Tuning an antibody Fv against the DRBM domain of rice Dicer homolog 4

The target was the DRBM domain of endoribonuclease Dicer homolog 4 from Oryza sativa subsp. japonica: NPMRELRELCQCHGFELGLPKPMKADGEYHVKVEVNIKSKIIICTAANRNSKAARKFAAQETLSKLKN

The starting Fv had a heavy chain (HC) and a light chain (LC), each numbered sequentially: VH: EVQLVQSGAEVKKPGSSVKVSCKASGGTSSLQRDSWVRQAPGQGLEWMGGIVPKYDYTNYAQKFQGRVTITADESTSTAYMELSSLRSEDTAVYYCARYEFGYPNSIRVSWGQGTLVTVSS VL: NFMLTQPHSVSESPGKTVTISCTRSSGKIGDDLLYWYQQRPGSAPTTVIYRFTYRASGVPDRFSGSIDSSSNSASLTISGLKTEDEADYYCQSLDSSNRIRVFGGGTKLTVL

Here is the predicted structure of the unmutated complex.
Amino acid sequence: NPMRELRELCQCHGFELGLPKPMKADGEYHVKVEVNIKSKIIICTAANRNSKAARKFAAQETLSKLKN
Amino acid sequence: EVQLVQSGAEVKKPGSSVKVSCKASGGTSSLQRDSWVRQAPGQGLEWMGGIVPKYDYTNYAQKFQGRVTITADESTSTAYMELSSLRSEDTAVYYCARYEFGYPNSIRVSWGQGTLVTVSS
Amino acid sequence: NFMLTQPHSVSESPGKTVTISCTRSSGKIGDDLLYWYQQRPGSAPTTVIYRFTYRASGVPDRFSGSIDSSSNSASLTISGLKTEDEADYYCQSLDSSNRIRVFGGGTKLTVL
Repeated sequence: NPMRELRELCQCHGFELGLPKPMKADGEYHVKVEVNIKSKIIICTAANRNSKAARKFAAQETLSKLKN
Repeated sequence: EVQLVQSGAEVKKPGSSVKVSCKASGGTSSLQRDSWVRQAPGQGLEWMGGIVPKYDYTNYAQKFQGRVTITADESTSTAYMELSSLRSEDTAVYYCARYEFGYPNSIRVSWGQGTLVTVSS
Repeated sequence: NFMLTQPHSVSESPGKTVTISCTRSSGKIGDDLLYWYQQRPGSAPTTVIYRFTYRASGVPDRFSGSIDSSSNSASLTISGLKTEDEADYYCQSLDSSNRIRVFGGGTKLTVL
């Protein structure tokens, strides 16, 4: 579960995780993930017709950016 | 597996500072967090602070705020903990620990061998 | 700011089962990740349990972790006790609100 992994990674590292309410546009759910690391903010978004898939993809991209 | 090797034992006078190193080898490219934990003789484990080297992001226990500085040098894979204004109650074994995230559900935690710091007048 | 309370010592015979508790003083036990560490005399700690219930690599499945929301505690259970299990055991929880880590006071396990 990528979203659970992301939440746990942020807890373990002391990063602030923001999960704004998803927006729906043109038949798709738009999910934003924000990670605040003091002087740096990482923002990832994803869209999908399925809201769970949109969350999964946004979380996976965020994990990739944090680990890269 | 990550191996953590710490610098050798030190004897210090009250009022001075100590800087303990923790060199990692065999590590992965994953995001890691280094923590410093101490253990006074006959006592339990006490968390002092930590760093996420990739982001130079530090957090400290309130008890040590202002006396401890944790840094990292990514080029040498080495973390450092410096404790100032030493007192006899700072006599302890100081450990580094590295937390690494592995997908999907594993978190690897490795510990250094410990560094005895003795503070005596 | 919360504390984690463990019994000072526990003892049990080889082959039996022991449970070591870790009780959180404020806030909910499940809100922050929790780990269990083993420390044999004269040695550095090693990780036994991460994320409340998951065994670290190489840890026998006779070691298990659990949480109980009604008592606001986590537990380490060791079945089929062996003399090599004699050690100090510490729970550690994250404190995500203050971005720090909290250790329990430690439990000395004696196998007699």

No experiment stands behind these structures and binding outcomes; all are computed predictions.

The first step, HC N105Q, left the predicted stability of the complex about the same. In CDR-H3, asparagine had made no lasting contact, and the longer glutamine only grazed target N1 and E5, apparently too little to matter. The starting design remained the running best.

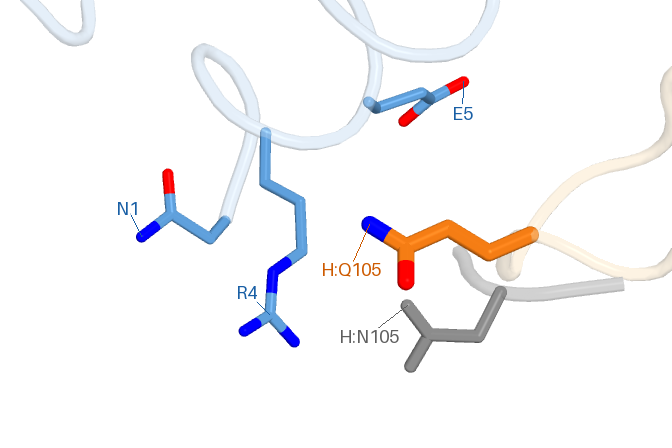
HC N105Q is shown with the old side chain in gray, the new one in orange, and target N1, R4 and E5 in blue. The close-ups each come from a single predicted structure, whose polar contacts are dashed; the text counts only contacts that most of the models share.

With HC L31N in CDR-H1 and HC Y99R in CDR-H3, the binder's predicted hold loosened greatly. The leucine had rested against target L9, H13, L66 and K67, and the tyrosine against target C12. The variant could not be placed reliably. Losing nonpolar packing was a plausible cause, but neither mutation could be blamed alone, and both were dropped.

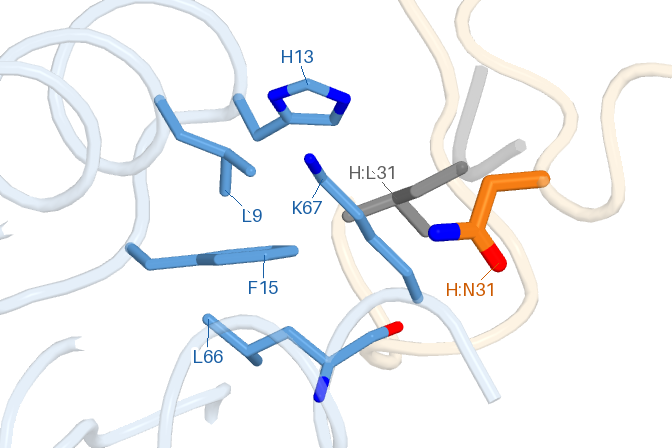
HC L31N is overlaid on the earlier pose, beside target L9, H13, L66 and K67.

Predicted affinity following LC R101E, relative to the running best, was maintained. The CDR-L3 arginine had hydrogen-bonded to the backbone of target C12, whereas glutamate found no steady partner. That bond seemed dispensable, although other contacts also rearranged. The mutation was not kept.

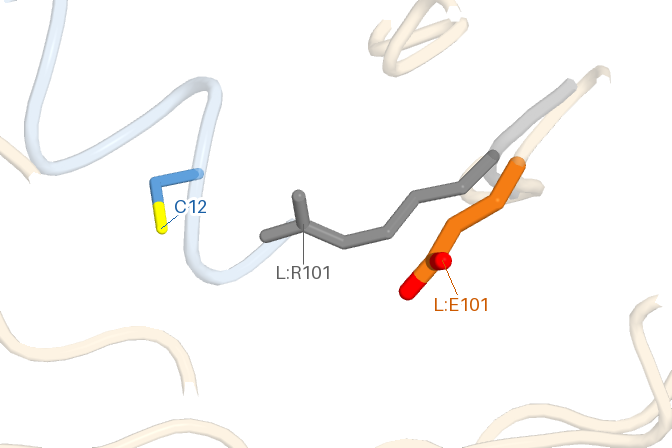
LC R101E is shown beside target C12.

LC L94Y, also in CDR-L3, greatly stabilized the modelled complex. Tyrosine lay against target Q11 and C12, just as leucine had, so new partners did not explain the gain. Its broad ring may have covered this part of the helix more snugly. The variant became the running best.

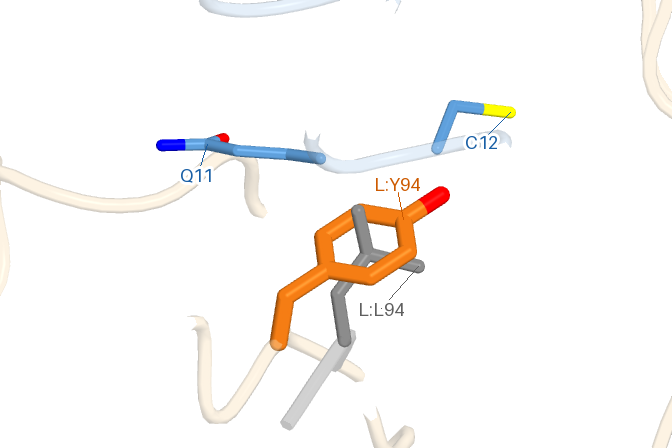
LC L94Y is shown with target Q11 and C12.

With LC R99Y, the predicted hold tightened. This CDR-L3 arginine had leaned on target G14, while tyrosine extended across G14, F15 and E16, suggesting that a flat ring suited the stretch where the target's loop became a strand. Elsewhere, HC Y103 gained contact with target R4 and E5. The mutation was carried forward.

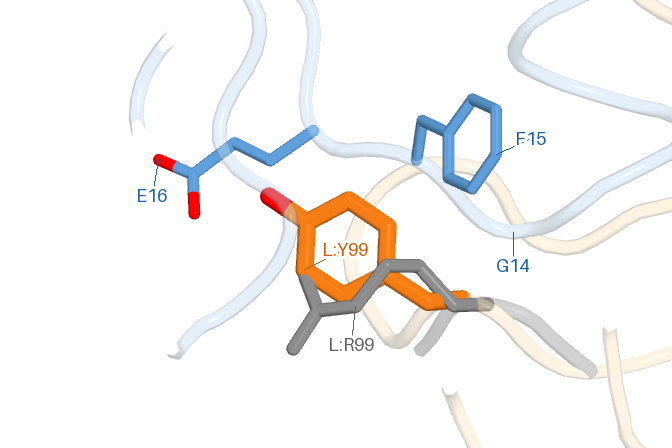
LC R99Y is shown with target G14, F15 and E16.

Computed affinity decreased following HC Y103N. The CDR-H3 tyrosine had lain along target R4, E5 and E8, but asparagine made no persistent contact. The short, neutral amide probably offered nothing in exchange for the lost packing, and tyrosine stayed.

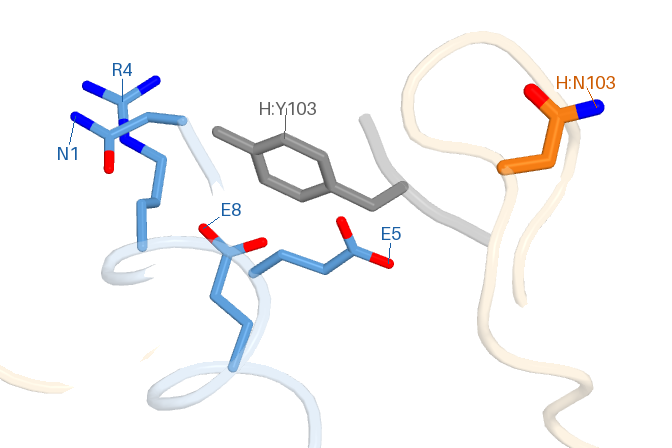
HC Y103N is shown near target R4, E5 and E8.

LC Y94R strongly destabilized the predicted complex. Where the ring had covered target Q11 and C12, arginine merely brushed Q11 and G14, and the backbone hydrogen bond between LC D31 and target Q11 disappeared. A flexible, charged chain seemed a poor substitute for an aromatic face, and it was rejected.

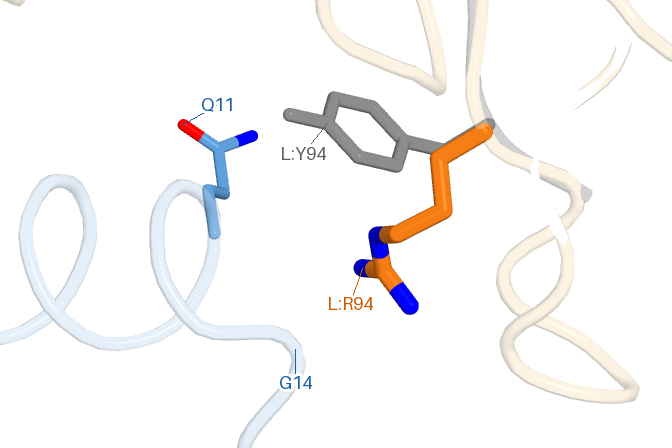
LC Y94R is shown near target Q11 and G14, with the old binder overlaid on the new pose.

With HC F101H and LC Y99N together, the modelled hold loosened. In CDR-H3, histidine preserved the phenylalanine's contacts with target E5, E8 and L9 but lost C12 and H13. The asparagine hydrogen-bonded to the backbone of target G14 but gave up F15 and E16. Either retreat could have caused the decline, and neither mutation was kept.

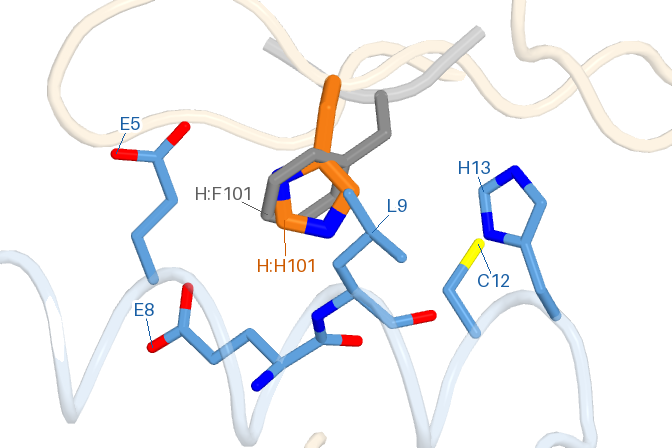
HC F101H is shown with target E5, E8, L9, C12 and H13.

Predicted affinity fell sharply following HC F101K. Lysine formed a salt bridge with target E5, but abandoned E8, L9, C12 and H13 and brought its positive charge close to target K67. The ion pair apparently could not repay the loss of a hydrophobic ring against the helix, so phenylalanine remained.

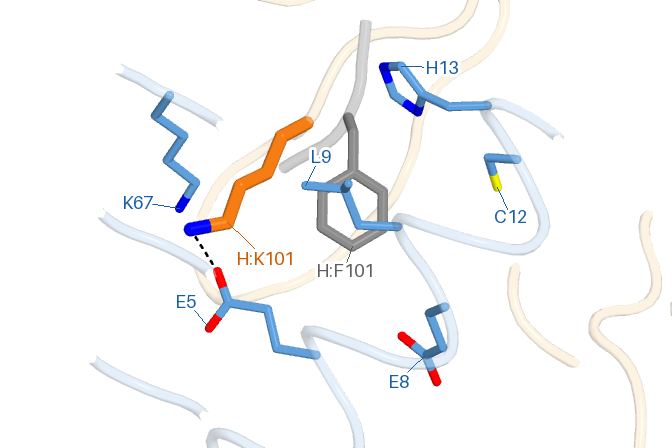
HC F101K is shown with target E5, E8, L9, C12, H13 and K67.

The next step, HC L31D, greatly destabilized the computed complex. Aspartate hydrogen-bonded to target H13 but lost the leucine's packing against L9, H13 and K67. Placing a carboxylate on this partly nonpolar patch probably carried a high cost in shed water. Leucine was retained.

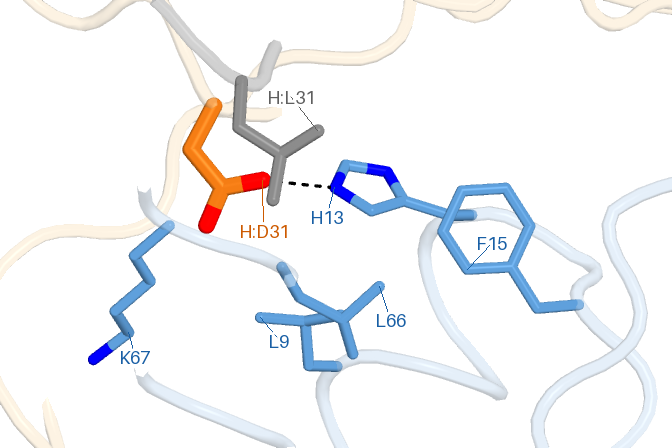
HC L31D is shown among target L9, H13, F15, L66 and K67.

With LC L33Y in CDR-L1, the predicted hold loosened. Both residues touched target E8 and made a backbone hydrogen bond to target Q11, so local contacts did not explain the result. HC Y103, however, lost its footing on target R4, E5 and E8, suggesting that the bulkier residue disturbed it. The mutation was discarded.

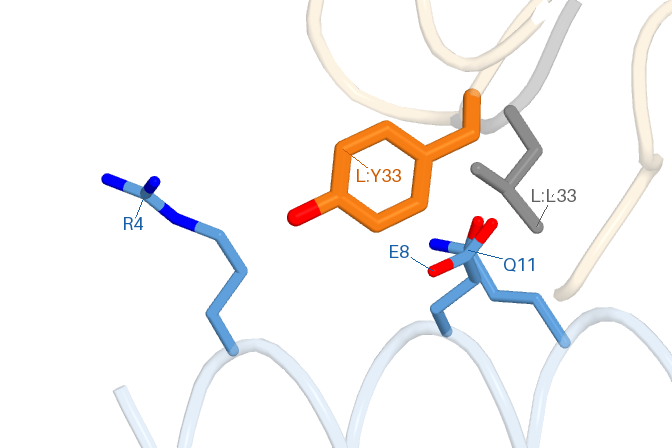
LC L33Y is shown with target R4, E8 and Q11.

Expected affinity dropped steeply following HC V52Y. The CDR-H2 valine had nestled against target H13 and F15, and with tyrosine no dependable binding arrangement emerged. The site may have lacked room for a large ring. The running best kept its valine.

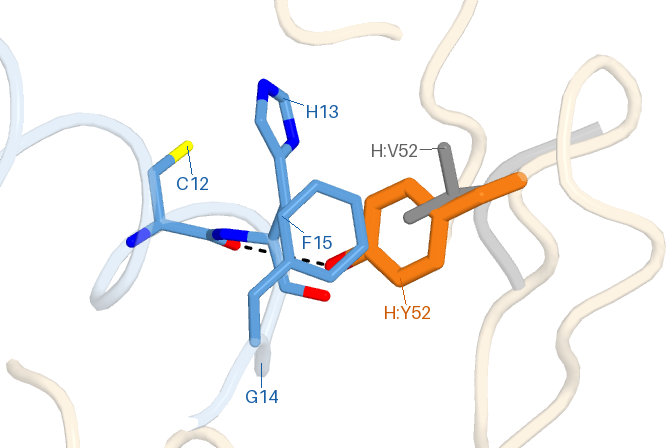
HC V52Y is shown with target C12, H13, G14 and F15.

LC Y35F in CDR-L1 and LC R51Y in CDR-L2 together severely destabilized the predicted complex. LC Y35 had only skimmed target C12, while LC R51 had formed a salt bridge with target E8, despite the nearby positive charge of target R4. Losing that bridge was a possible cause, but the variant's placement was uncertain and neither mutation was tested alone. Both were dropped.

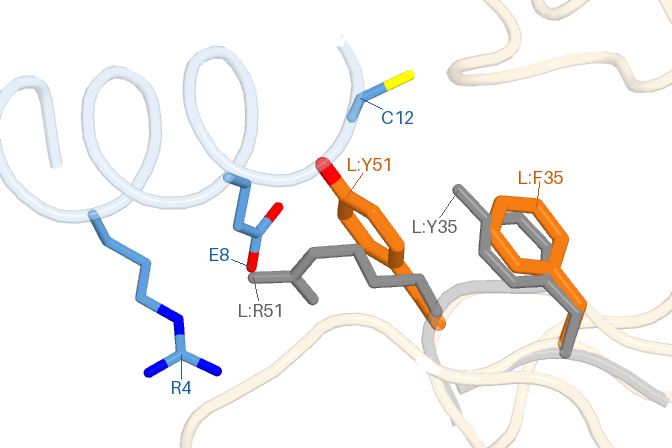
LC R51Y and LC Y35F are overlaid on the earlier pose, beside target R4, E8 and C12.

With HC Y57E, the modelled hold became far looser. The CDR-H2 tyrosine had hydrogen-bonded to the backbone of target G14 and pressed against G14, F15, I37 and K38. Glutamate instead paired with target R49 as the binder shifted position. A charged group seemed ill suited to the original, largely nonpolar patch, and tyrosine stayed.

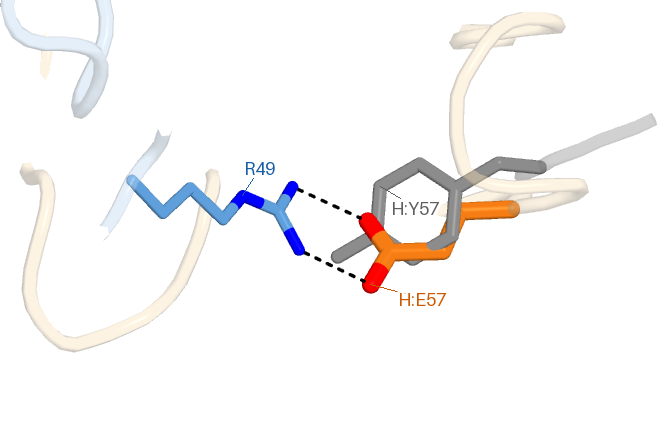
HC Y57E is shown near target R49, with the old binder overlaid on the new pose.

Predicted affinity decreased following HC L31Y. Tyrosine still touched target L9 and H13 and traded K67 for L66, but the backbone hydrogen bond to H13 vanished, as did the contact of HC F101 with that histidine. The site appeared to prefer the more compact leucine, which was kept.

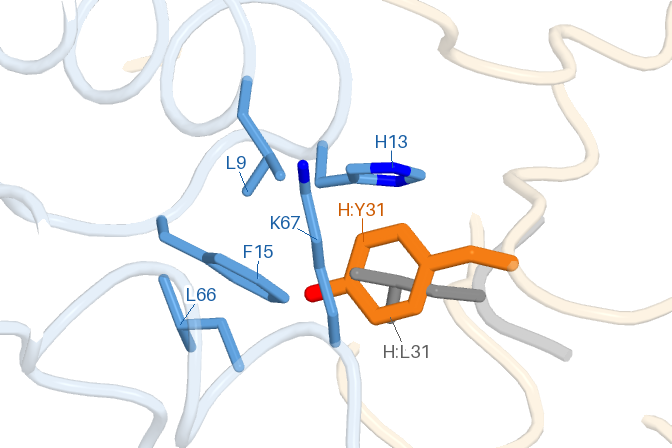
HC L31Y is shown among target L9, H13, F15, L66 and K67.

HC Y57N combined with HC Y103S destabilized the modelled complex. Asparagine still reached target F15 and I37 but no longer engaged G14 or K38, and serine let go of target R4, E5 and E8. Smaller side chains probably covered too little surface, although their separate effects were unknown. Neither was adopted.

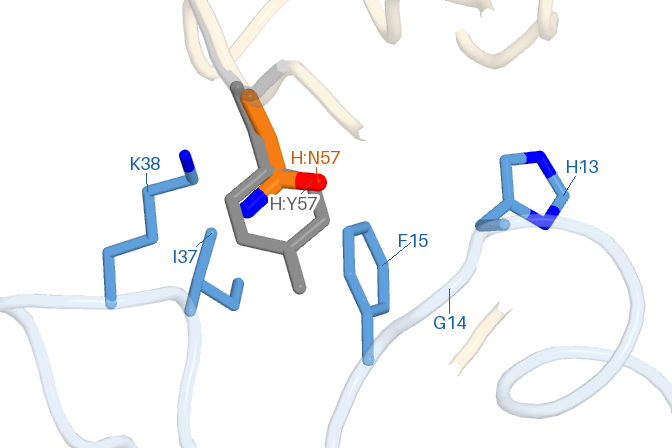
HC Y57N is shown with target G14, F15, I37 and K38.

With HC R33T in CDR-H1 and LC D32N in CDR-L1, the predicted hold tightened. Arginine had lain against target H13 and bonded to its backbone, whereas threonine simply hydrogen-bonded to that histidine. Asparagine stayed against target Q11 without the aspartate's hydrogen bond. The contacts did not explain the gain, though removing charges may have made these positions easier to bury. Both mutations entered the running best, with the credit unresolved.

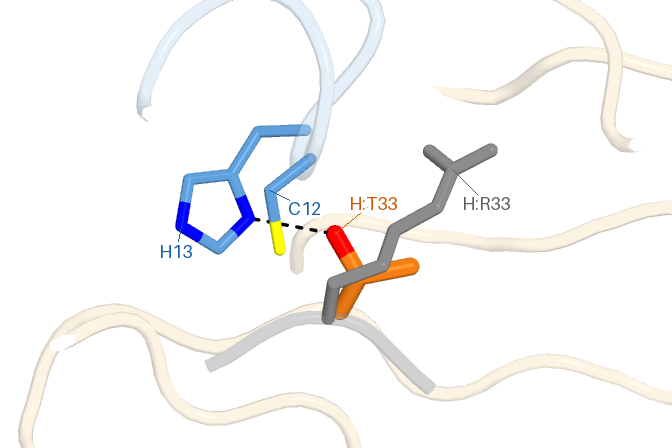
HC R33T is shown beside target C12 and H13.

Following HC Y103D, computed affinity stayed about level with the new running best. Aspartate lost the ring's contacts with target R4, E5 and E8, as asparagine had, so contacts alone did not explain its better showing. Distant attraction to target R4, or the changed background, may have compensated. The mutation was not kept.

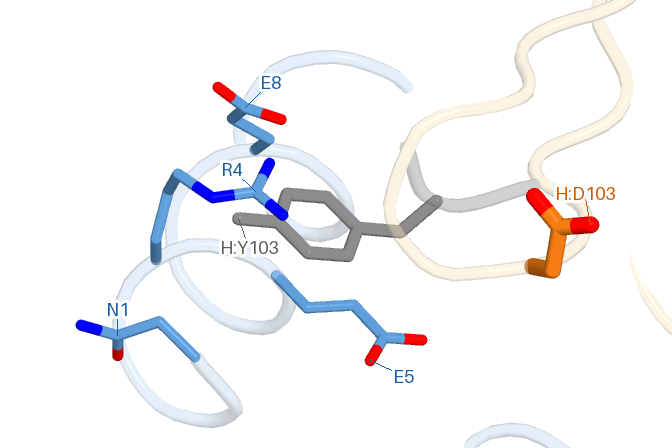
HC Y103D is shown near target R4, E5 and E8.

The best design overall carried HC R33T, LC D32N, LC L94Y and LC R99Y, and was predicted to bind far better than the start, through a confidently modelled interface: VH: EVQLVQSGAEVKKPGSSVKVSCKASGGTSSLQTDSWVRQAPGQGLEWMGGIVPKYDYTNYAQKFQGRVTITADESTSTAYMELSSLRSEDTAVYYCARYEFGYPNSIRVSWGQGTLVTVSS VL: NFMLTQPHSVSESPGKTVTISCTRSSGKIGDNLLYWYQQRPGSAPTTVIYRFTYRASGVPDRFSGSIDSSSNSASLTISGLKTEDEADYYCQSYDSSNYIRVFGGGTKLTVL

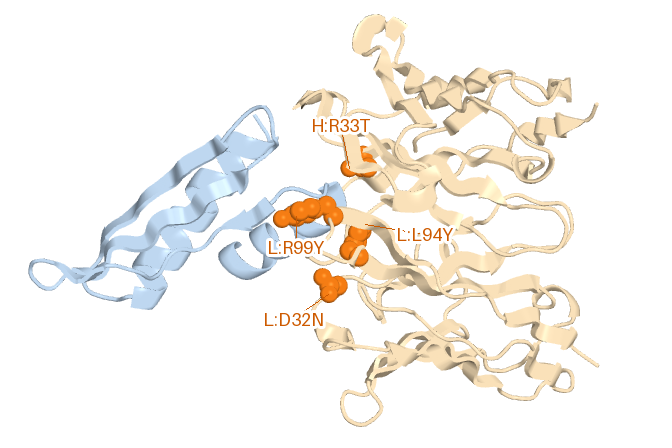
The whole final complex is shown with the target in pale blue, the binder in pale orange, and the mutated side chains as orange spheres.

Taken together, the predictions favored aromatic cover over the target's surface from E5 to E16. Tyrosine at LC 94, against target Q11 and C12, gave the largest gain, and tyrosine at LC 99 helped near target G14 and E16. HC F101 on the target's helix and HC Y57 against target G14, F15, I37 and K38 were worth preserving. The ring at HC 103 was less essential, since aspartate was tolerated there, though asparagine was not.

Around those rings, the predictions preferred compact aliphatic residues at HC 31 and HC 52, by target H13, and at LC 33, by target E8; tyrosine was a change to avoid at each. They also favored neutral, polar HC T33 and LC N32 as a pair and, less certainly, keeping LC R51 opposite target E8. Above all, they argued against replacing the packing residues at HC 31, HC 57, HC 101 or LC 94 with charged ones, even where a new salt bridge formed.